# Binding a strand edge and its neighbouring helix on an XRE family regulator

An exposed β-strand offers backbone hydrogen bonds, but water already satisfies them, so a binder generally has to pair with the strand and also bury the nonpolar surface around it. That was the problem posed by this site on an XRE family transcriptional regulator from Desulfatibacillum, where strands, loops and a helix met. All structures and binding outcomes here were computed, not measured.

Target sequence: MKKTDPICPGCGASMPLCTKEATIQFRGREITVEVACHVCPDCGLEAGTPEQACTIQAAIAEAYRFQEGMMTGREITETRWSKGLSQEELAEKTGFPLREIQCWEAGAIQSREQDDLLRQILTDESSI

Starting minibinder, 94 residues: QLEILPAYNPEEKRAFIVVRNSNGDEVEVEILSKSKDGNDYGNIWPFFGELSRYFKRLEEKNVSSKEEIREALQELIDEYEDDSDLPFALKIRQ

Computed backbone of the complex, before any changes:
């Protein structure tokens, strides 16, 4: 299934999909992230579908966590998988609500304290 | 069958969401940051994601005309802003 490019609300031009590297400020840090969104060739307006906006949100969170030395959502997922744990089982082992585990893997940013416990549980070979 | 399009003008740091029907009628919801840096690129996209998911509720309302879209959006905005201490205000553009 293919979607047509959106139409710029200001200019009426078709907005092709562009991928670019953006250097942005987020939570007091300078972060470089790859962004895919539609860009108006006439006025430079950037637009994304709701799905693309969620993807951009998640990419920013991943880049921030990587730069700040926290487990990224991908690292949480892959490390959990390597230990054979479901998200529910990780929630049980850490004591965190299942919803929080789900959100962190999807692009929410855990606190430093939450990150420390995640690392401890996910790197501890004596568990399960 | 509504298109929901988060849009950002980087030169003006203006953020808005366009809701468009199959006839091409557009209603714009402008996002007005309450903070100095709130409309910076990295700060706005997380809000776009949340708000876009929320506005998908319009698809359940079977609205089609521009005025129906405006009315439903205003109801959703009122409900959203009533709930919390938000870093943004939402305004339907005339």
């Amino acid at each position: 299934m293919k979607k047509t490019d959106p139409i710029c609300p200001g200019c009426g031009a078709s907005m092709p999909l562009c991928t670019k590297e953006a250097t942005i400020q987020f939570r007091g840090r300078e972060i470089t992230v790859e962004v895919a969104c539609h860009v108006c060739p006439d006025c430079g307006l950037e637009a994304g579908t709701p799905e693309q906006a969620c993807t951009i949100q998640a990419a920013i969170a991943e880049a921030y966590r990587f730069q700040e030395g926290m487990m990224t959502g991908r690292e949480i997922t892959e490390t959990r998988w390597s230990k054979g744990l479901s998200q529910e089982e990780l929630a049980e082992k850490t004591g965190f609500p299942l919803r929080e585990i789900q959100c962190w893997e999807a692009g929410a940013i855990q606190s430093r304290e939450q990150d420390d416990l995640l690392r401890q549980i996910l790197t501890d070979e004596s568990s399960i | 069958q509504l298109e929901i399009l988060p849009a950002y003008n980087p030169e003006e740091k203006r953020a808005f969401i366009v809701v468009r029907n199959s006839n091409g009628d557009e209603v714009e919801v402008e996002i007005l940051s309450k903070s100095k840096d709130g409309n910076d690129y990295g700060n706005i996209w997380p809000f776009f994601g949340e708000l876009s998911r929320y506005f998908k509720r319009l698809e359940e309302k079977n609205v089609s005309s521009k005025e129906e879209i405006r009315e439903a959006l205003q109801e959703l905005i009122d409900e959203y802003e009533d709930d919390s201490d938000l870093p943004f205000a939402l305004k339907i553009r005339q």

In the starting model, the binder's first strand paired with the target, the backbones of binder P6 and Y8 bonding to those of target G48 and E46. Its second strand met the target loop containing I7 and P9, while its first helix reached from target I24 and F26 to the target helix beginning at P50. Each step made a replacement in the parent sequence, meaning the best design up to that point, and was judged against it.

## The first helix and the strands beside it

Step 1, E50Q, left predicted affinity about the same. Glutamate and glutamine at this position in the binder's first helix both only grazed target Q57, and binder R53 lost its contact with target C54. Removing the charge brought no evident benefit in this setting, and the replacement was not kept.

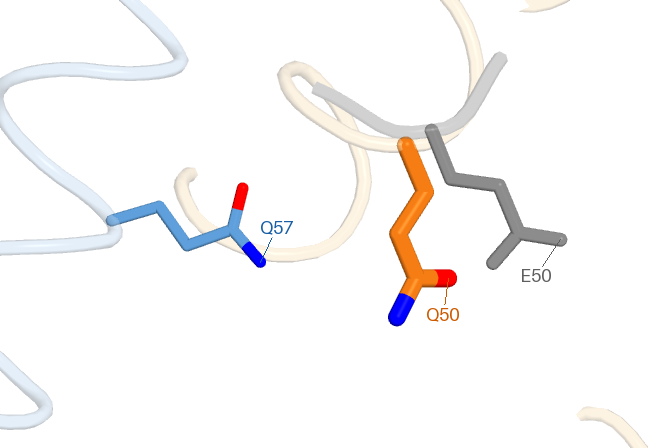
E50Q is shown with target Q57, with the old side chain in gray, the new one in orange and the target in blue. These views use one predicted model apiece and draw its polar contacts as dashes; a bond that most other predictions lack is treated as absent in the text.

Step 2, R20V, made the design far less likely to bind, by the model. From the second strand, the arginine had rested against target I7 and hydrogen-bonded to its backbone. Valine is short, branches close to the main chain and has no side-chain donor, but the variant could not be placed reliably, so it was unclear which difference mattered. Arginine stayed.

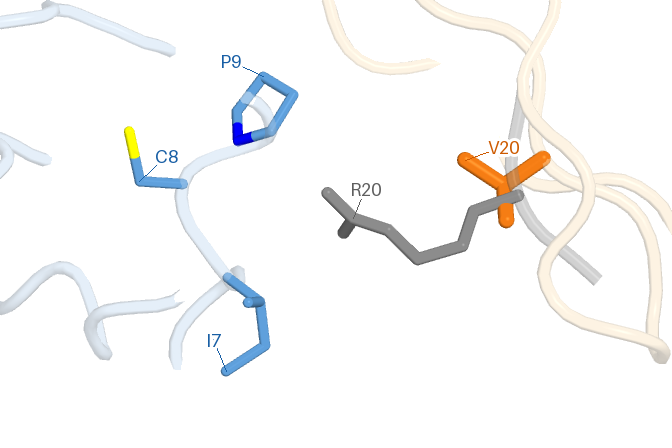
R20V is shown beside target I7, C8 and P9.

In step 3, A7L sharply decreased predicted affinity. The alanine had touched target L45 from between the binder residues that paired with the target's backbone. No dependable complex emerged with leucine. A plausible inference is that the larger side chain held the strands too far apart, and it was discarded.

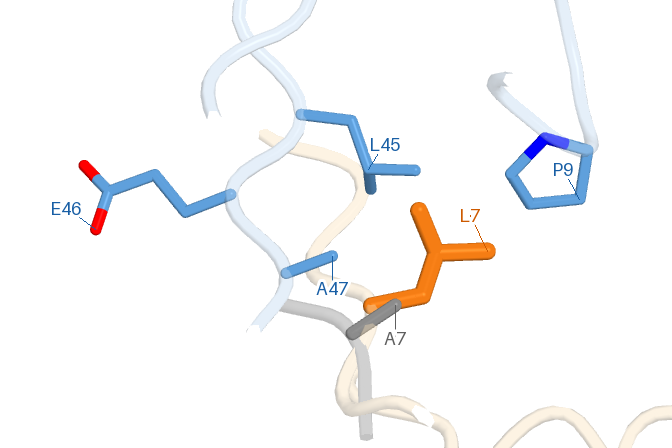
A7L is overlaid on the parent's pose, with target P9, L45, E46 and A47.

G42N, in step 4, made little difference to predicted binding. The glycine, in the first helix, had brushed target I24, Q25, F26 and I60, whereas asparagine brushed only I24 and Q25. Binder Y41 lost its packing on target I24 and its hydrogen bond to target E46, while binder A7 gained contact with target A47. The interface appeared to adjust without profit, and glycine was retained.

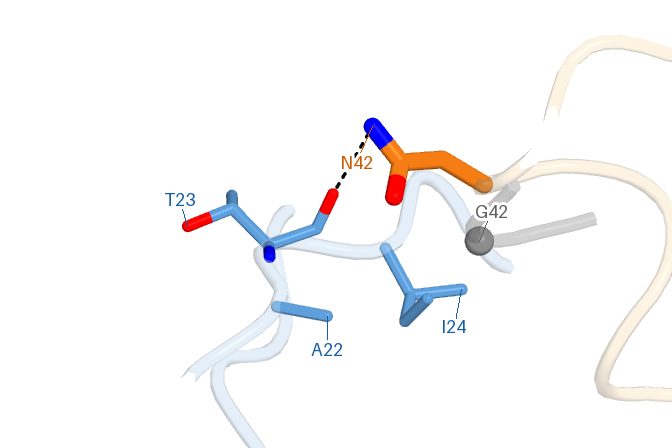
G42N is shown near target A22, T23 and I24, with the old binder overlaid on the new pose.

Step 5, L5D, was predicted to weaken binding greatly. This first-strand leucine had lain against target P6 and A47, and the aspartate variant had no trustworthy binding arrangement. Burying a carboxylate against nonpolar groups means stripping away its water with little in return, which may explain the result. Leucine remained.

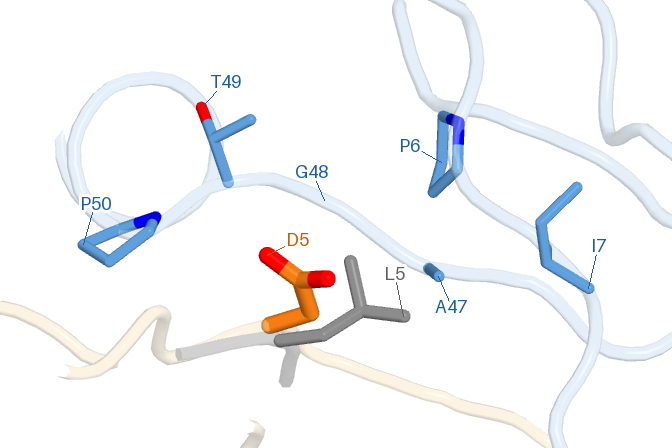
L5D is overlaid on the parent's pose, near target P6, I7 and A47 through P50.

## The third strand and the helical face

With E26A in step 6, predicted affinity decreased. The glutamate, on the binder's third strand, had only skimmed target P9, and alanine made no persistent contact. So small a change at the interface did not explain the loss. The parent sequence stood.

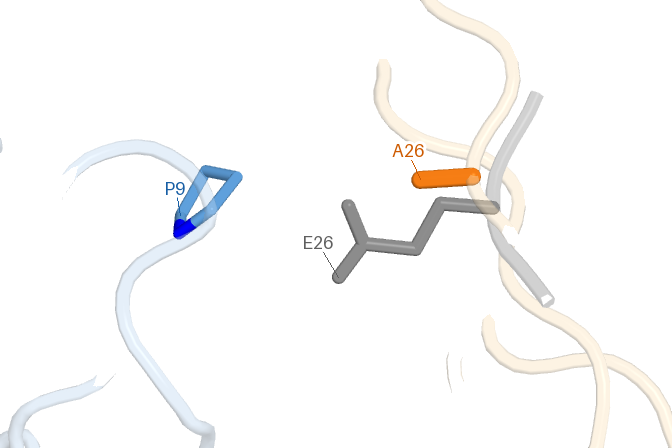
E26A is shown with target P9.

Step 7, S52A, left the design about as likely to bind, by the model. Both serine and alanine sat against target P50 from the first helix, suggesting that the hydroxyl added little to this contact. Alanine was not adopted.

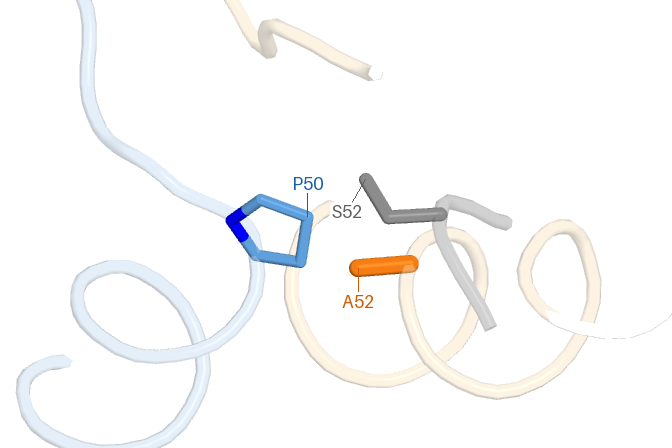
S52A is shown beside target P50.

Step 8 introduced G42W, and predicted affinity fell steeply. Where glycine had lain close to target I24 through F26 and I60, tryptophan gave no credible pose. Since asparagine had been tolerated, the position probably had room for a modest side chain but not for an indole ring. Glycine again stayed.

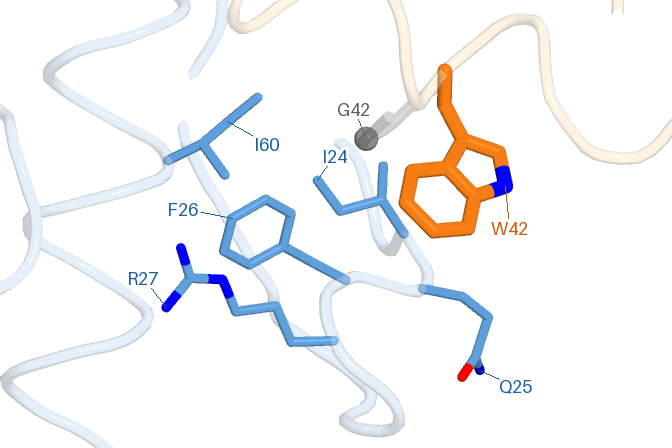
G42W is overlaid on the parent's pose, with target I24 through R27 and I60.

Y41H, in step 9, was predicted to weaken binding. The tyrosine had extended from the first helix across target I24, V35 and E46, and had hydrogen-bonded to that glutamate. Histidine kept only the contact with target I24, although binder A7 gained one with target A47. The smaller, more polar ring presumably could not span the same patch, and it was rejected.

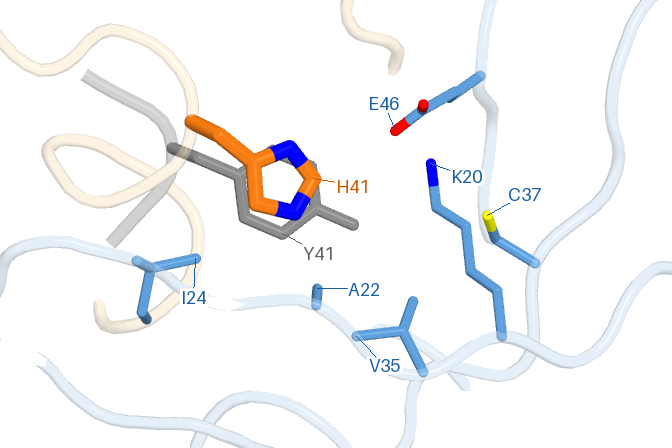
Y41H is shown among target K20, A22, I24, V35, C37 and E46.

## Around target P50 and the I7 loop

P6M, in step 10, was predicted to strengthen binding. Methionine preserved the first strand's backbone hydrogen bond with target G48 and added packing against target P50. Binder L5 lost contact with target A47, as did binder R53 with target C54. The flexible nonpolar side chain may have covered the target's proline ring better, and removing the binder's proline may also have favored regular strand geometry. This variant became the parent sequence.

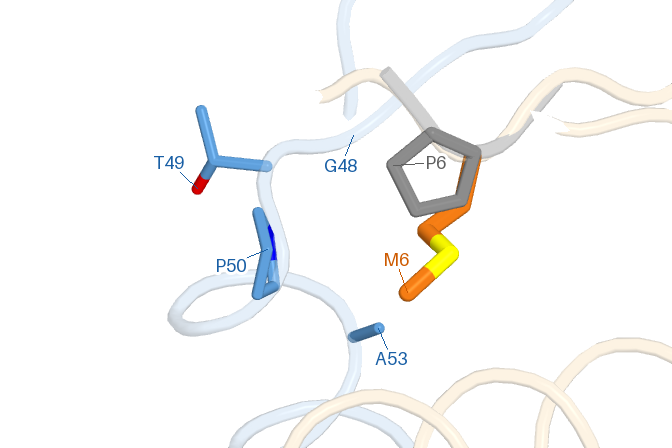
P6M is shown with target G48, T49, P50 and A53.

In step 11, R20M left predicted affinity essentially unchanged. Methionine gave up the arginine's hydrogen bond and packing at target I7, and binder Y41 lost its hold on target I24 and E46. Meanwhile, binder L5 gained target A47 and G48, and binder P10 gained target G44. The arginine's contacts thus seemed dispensable, so valine's earlier penalty more likely reflected its short, branched shape, although the parent had also changed. Methionine was not carried forward here.

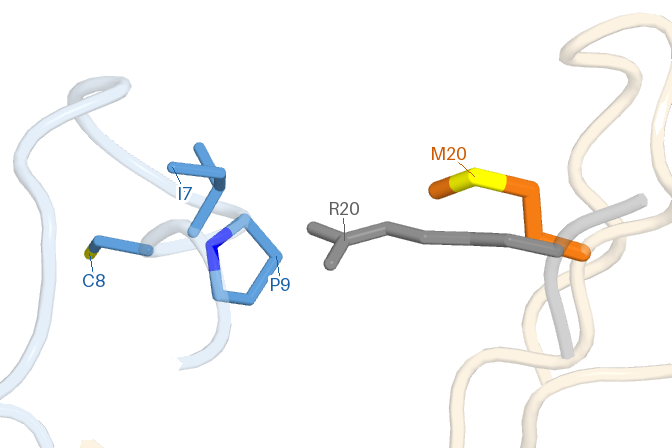
R20M is shown beside target I7, C8 and P9.

Step 12, K56A, had no appreciable effect on modelled binding. In the parent sequence this first-helix lysine leaned on target P50, while alanine made no lasting contact. Other binder residues also covered that proline, which may have made the lysine redundant. The parent was left as it was.

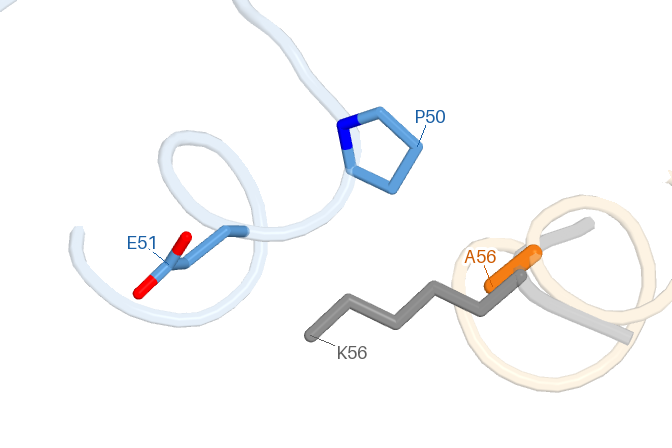
K56A is shown near target P50 and E51.

## The target helix and the F26 patch

Step 13, P46Y, made the design more likely to bind, by the model. The proline had contacted target F26 and I60, and tyrosine kept both while adding target Q57. Binder W45 gained a hydrogen bond to target E46 and packing on target G48, and binder E50 now hydrogen-bonded to target Q57. An aromatic ring probably filled this largely nonpolar patch better, though relieving a proline's constraint on the first helix could also have helped. The parent sequence now carried P6M+P46Y.

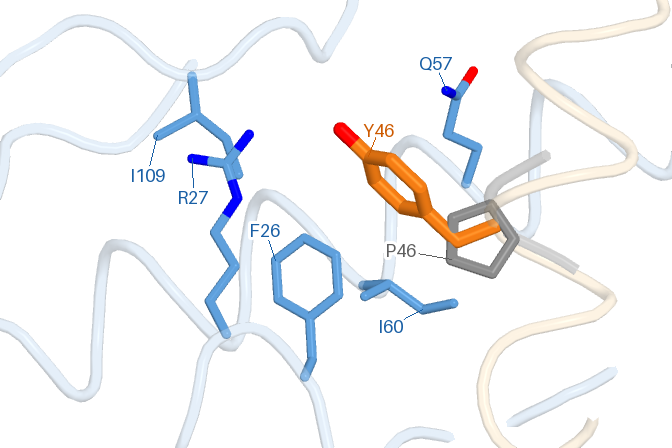
P46Y is shown among target F26, R27, Q57, I60 and I109.

After S52W in step 14, predicted affinity held about level. Serine had packed against target P50 and, in this parent, bonded to its backbone. Tryptophan kept the packing and exchanged the bond for contact with target C54. Binder L5 also reached target T49, and binder N43 bonded to the backbone of target Q25. With both alanine and tryptophan tolerated, this looked like an open edge of the site, and serine was kept.

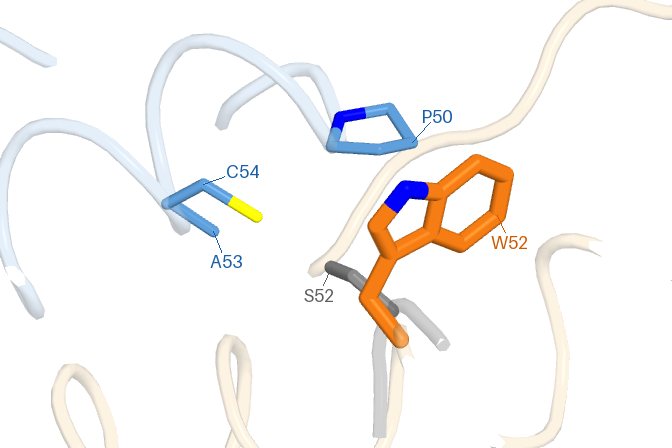
S52W is shown with target P50, A53 and C54.

Step 15 repeated E50Q, and predicted affinity increased. The glutamate's hydrogen bond to target Q57 gave way to a glancing contact, while binder Y41 recovered its packing on target I24 and E46 and its hydrogen bond to the latter. Binder W45 lost its bond to target E46, and binder Y46 drew away from target I60. The local contacts did not explain the gain, which may have come from resettling of the helix. A replacement that was neutral in step 1 had helped in a new background, and the parent sequence became P6M+P46Y+E50Q.

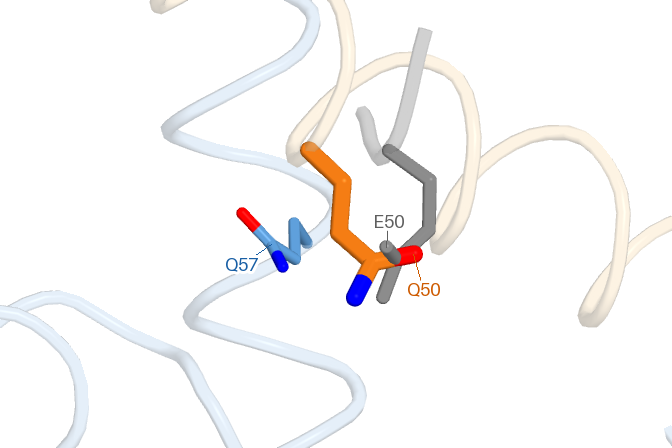
E50Q is shown beside target Q57.

N43E, in step 16, was predicted neither to strengthen nor to weaken binding appreciably. The first-helix asparagine had scarcely reached target F26, whereas glutamate packed against target F26 and R27 and formed a salt bridge with that arginine. Surface ion pairs often only repay the cost of displacing water, as may have happened here. Asparagine remained.

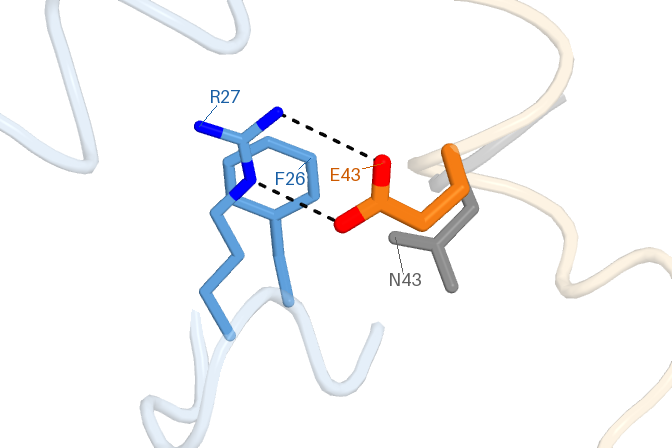
N43E is shown with target F26 and R27.

## The scaffold behind the interface

Step 17, L73I, made binding less likely, by the model. Neither side chain, in the binder's second helix, made steady contact with the target. Even so, binder V18 lost target P9, binder R20 lost its bond to target I7, and binder Y41 lost target I24. Binder L5 gained target A47 and G48, and binder W45 bonded to target E46. Isoleucine's branching suits helices less well and may have shifted the fold, so the effect was probably indirect. Leucine stayed.

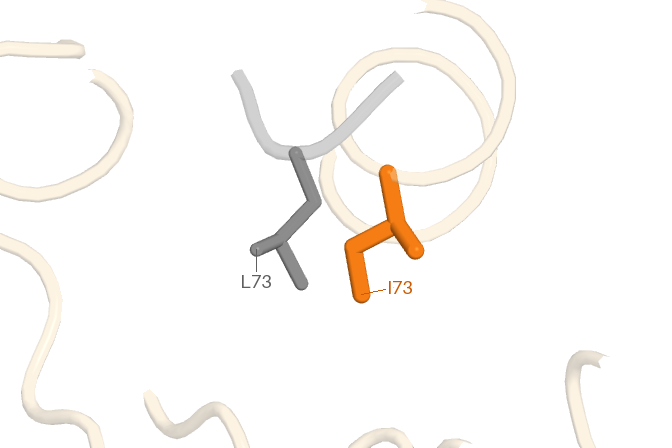
L73I is shown with no target residue near enough to be drawn.

Step 18, D25E, left predicted affinity much as it was. Neither acid engaged the target from this third-strand position, and the extra methylene preserved the charge. The replacement was not kept.

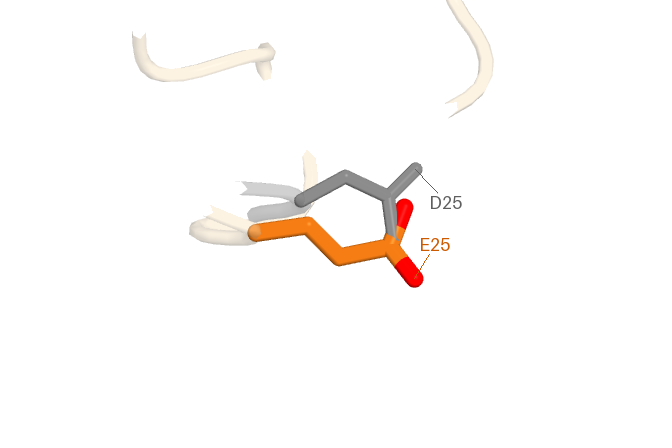
D25E is shown with no target residue within drawing range.

## The whole interface

The best design was P6M+P46Y+E50Q, which was far more likely to bind than the starting design, by the model.

Final sequence: QLEILMAYNPEEKRAFIVVRNSNGDEVEVEILSKSKDGNDYGNIWYFFGQLSRYFKRLEEKNVSSKEEIREALQELIDEYEDDSDLPFALKIRQ

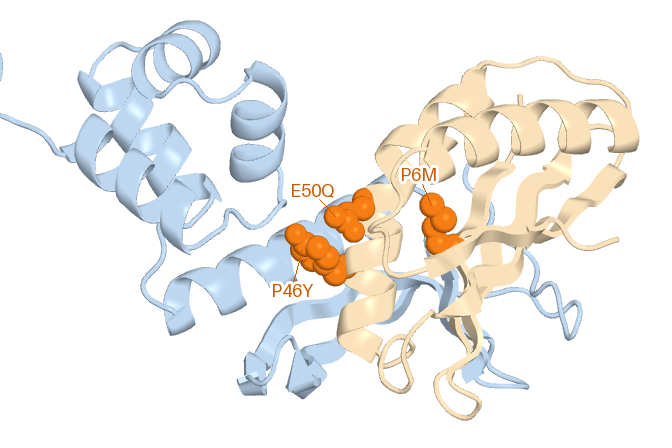
The final complex is shown with the target in pale blue, the binder in pale orange and the side chains of P6M+P46Y+E50Q as orange spheres.

In this confidently predicted interface, binder M6 and Y8 maintained the backbone pairing, although the methionine's packing on target P50 was no longer evident. Binder I4, S52 and K56 covered that proline, and binder F16 and V18 covered target P9. Binder W45, which was never replaced, lay against target C37, E46 through G48, A53 and I56. Binder Y46 met target F26, Q57 and I109 and bonded to the I109 backbone, while binder R53 bonded to target Q57.

For this target, the predictions favored a binder strand paired with target E46 and G48, carrying a nonpolar leucine at position 5, methionine over proline at 6 and a small alanine at 7. Alongside it they favored an aromatic helix face, with tyrosines at binder positions 41 and 46 flanking W45, and neutral glutamine at 50 once M6 and Y46 were present. Binder positions 25, 43, 52 and 56 accepted the replacements tried without benefit, and position 20 accommodated a long side chain, charged or not. The predictions argued against aspartate at binder position 5, extra bulk at 7, a large ring at 42, valine at 20 and histidine at 41, and against assuming that residues with little or no target contact, such as binder E26 and L73, were free to change.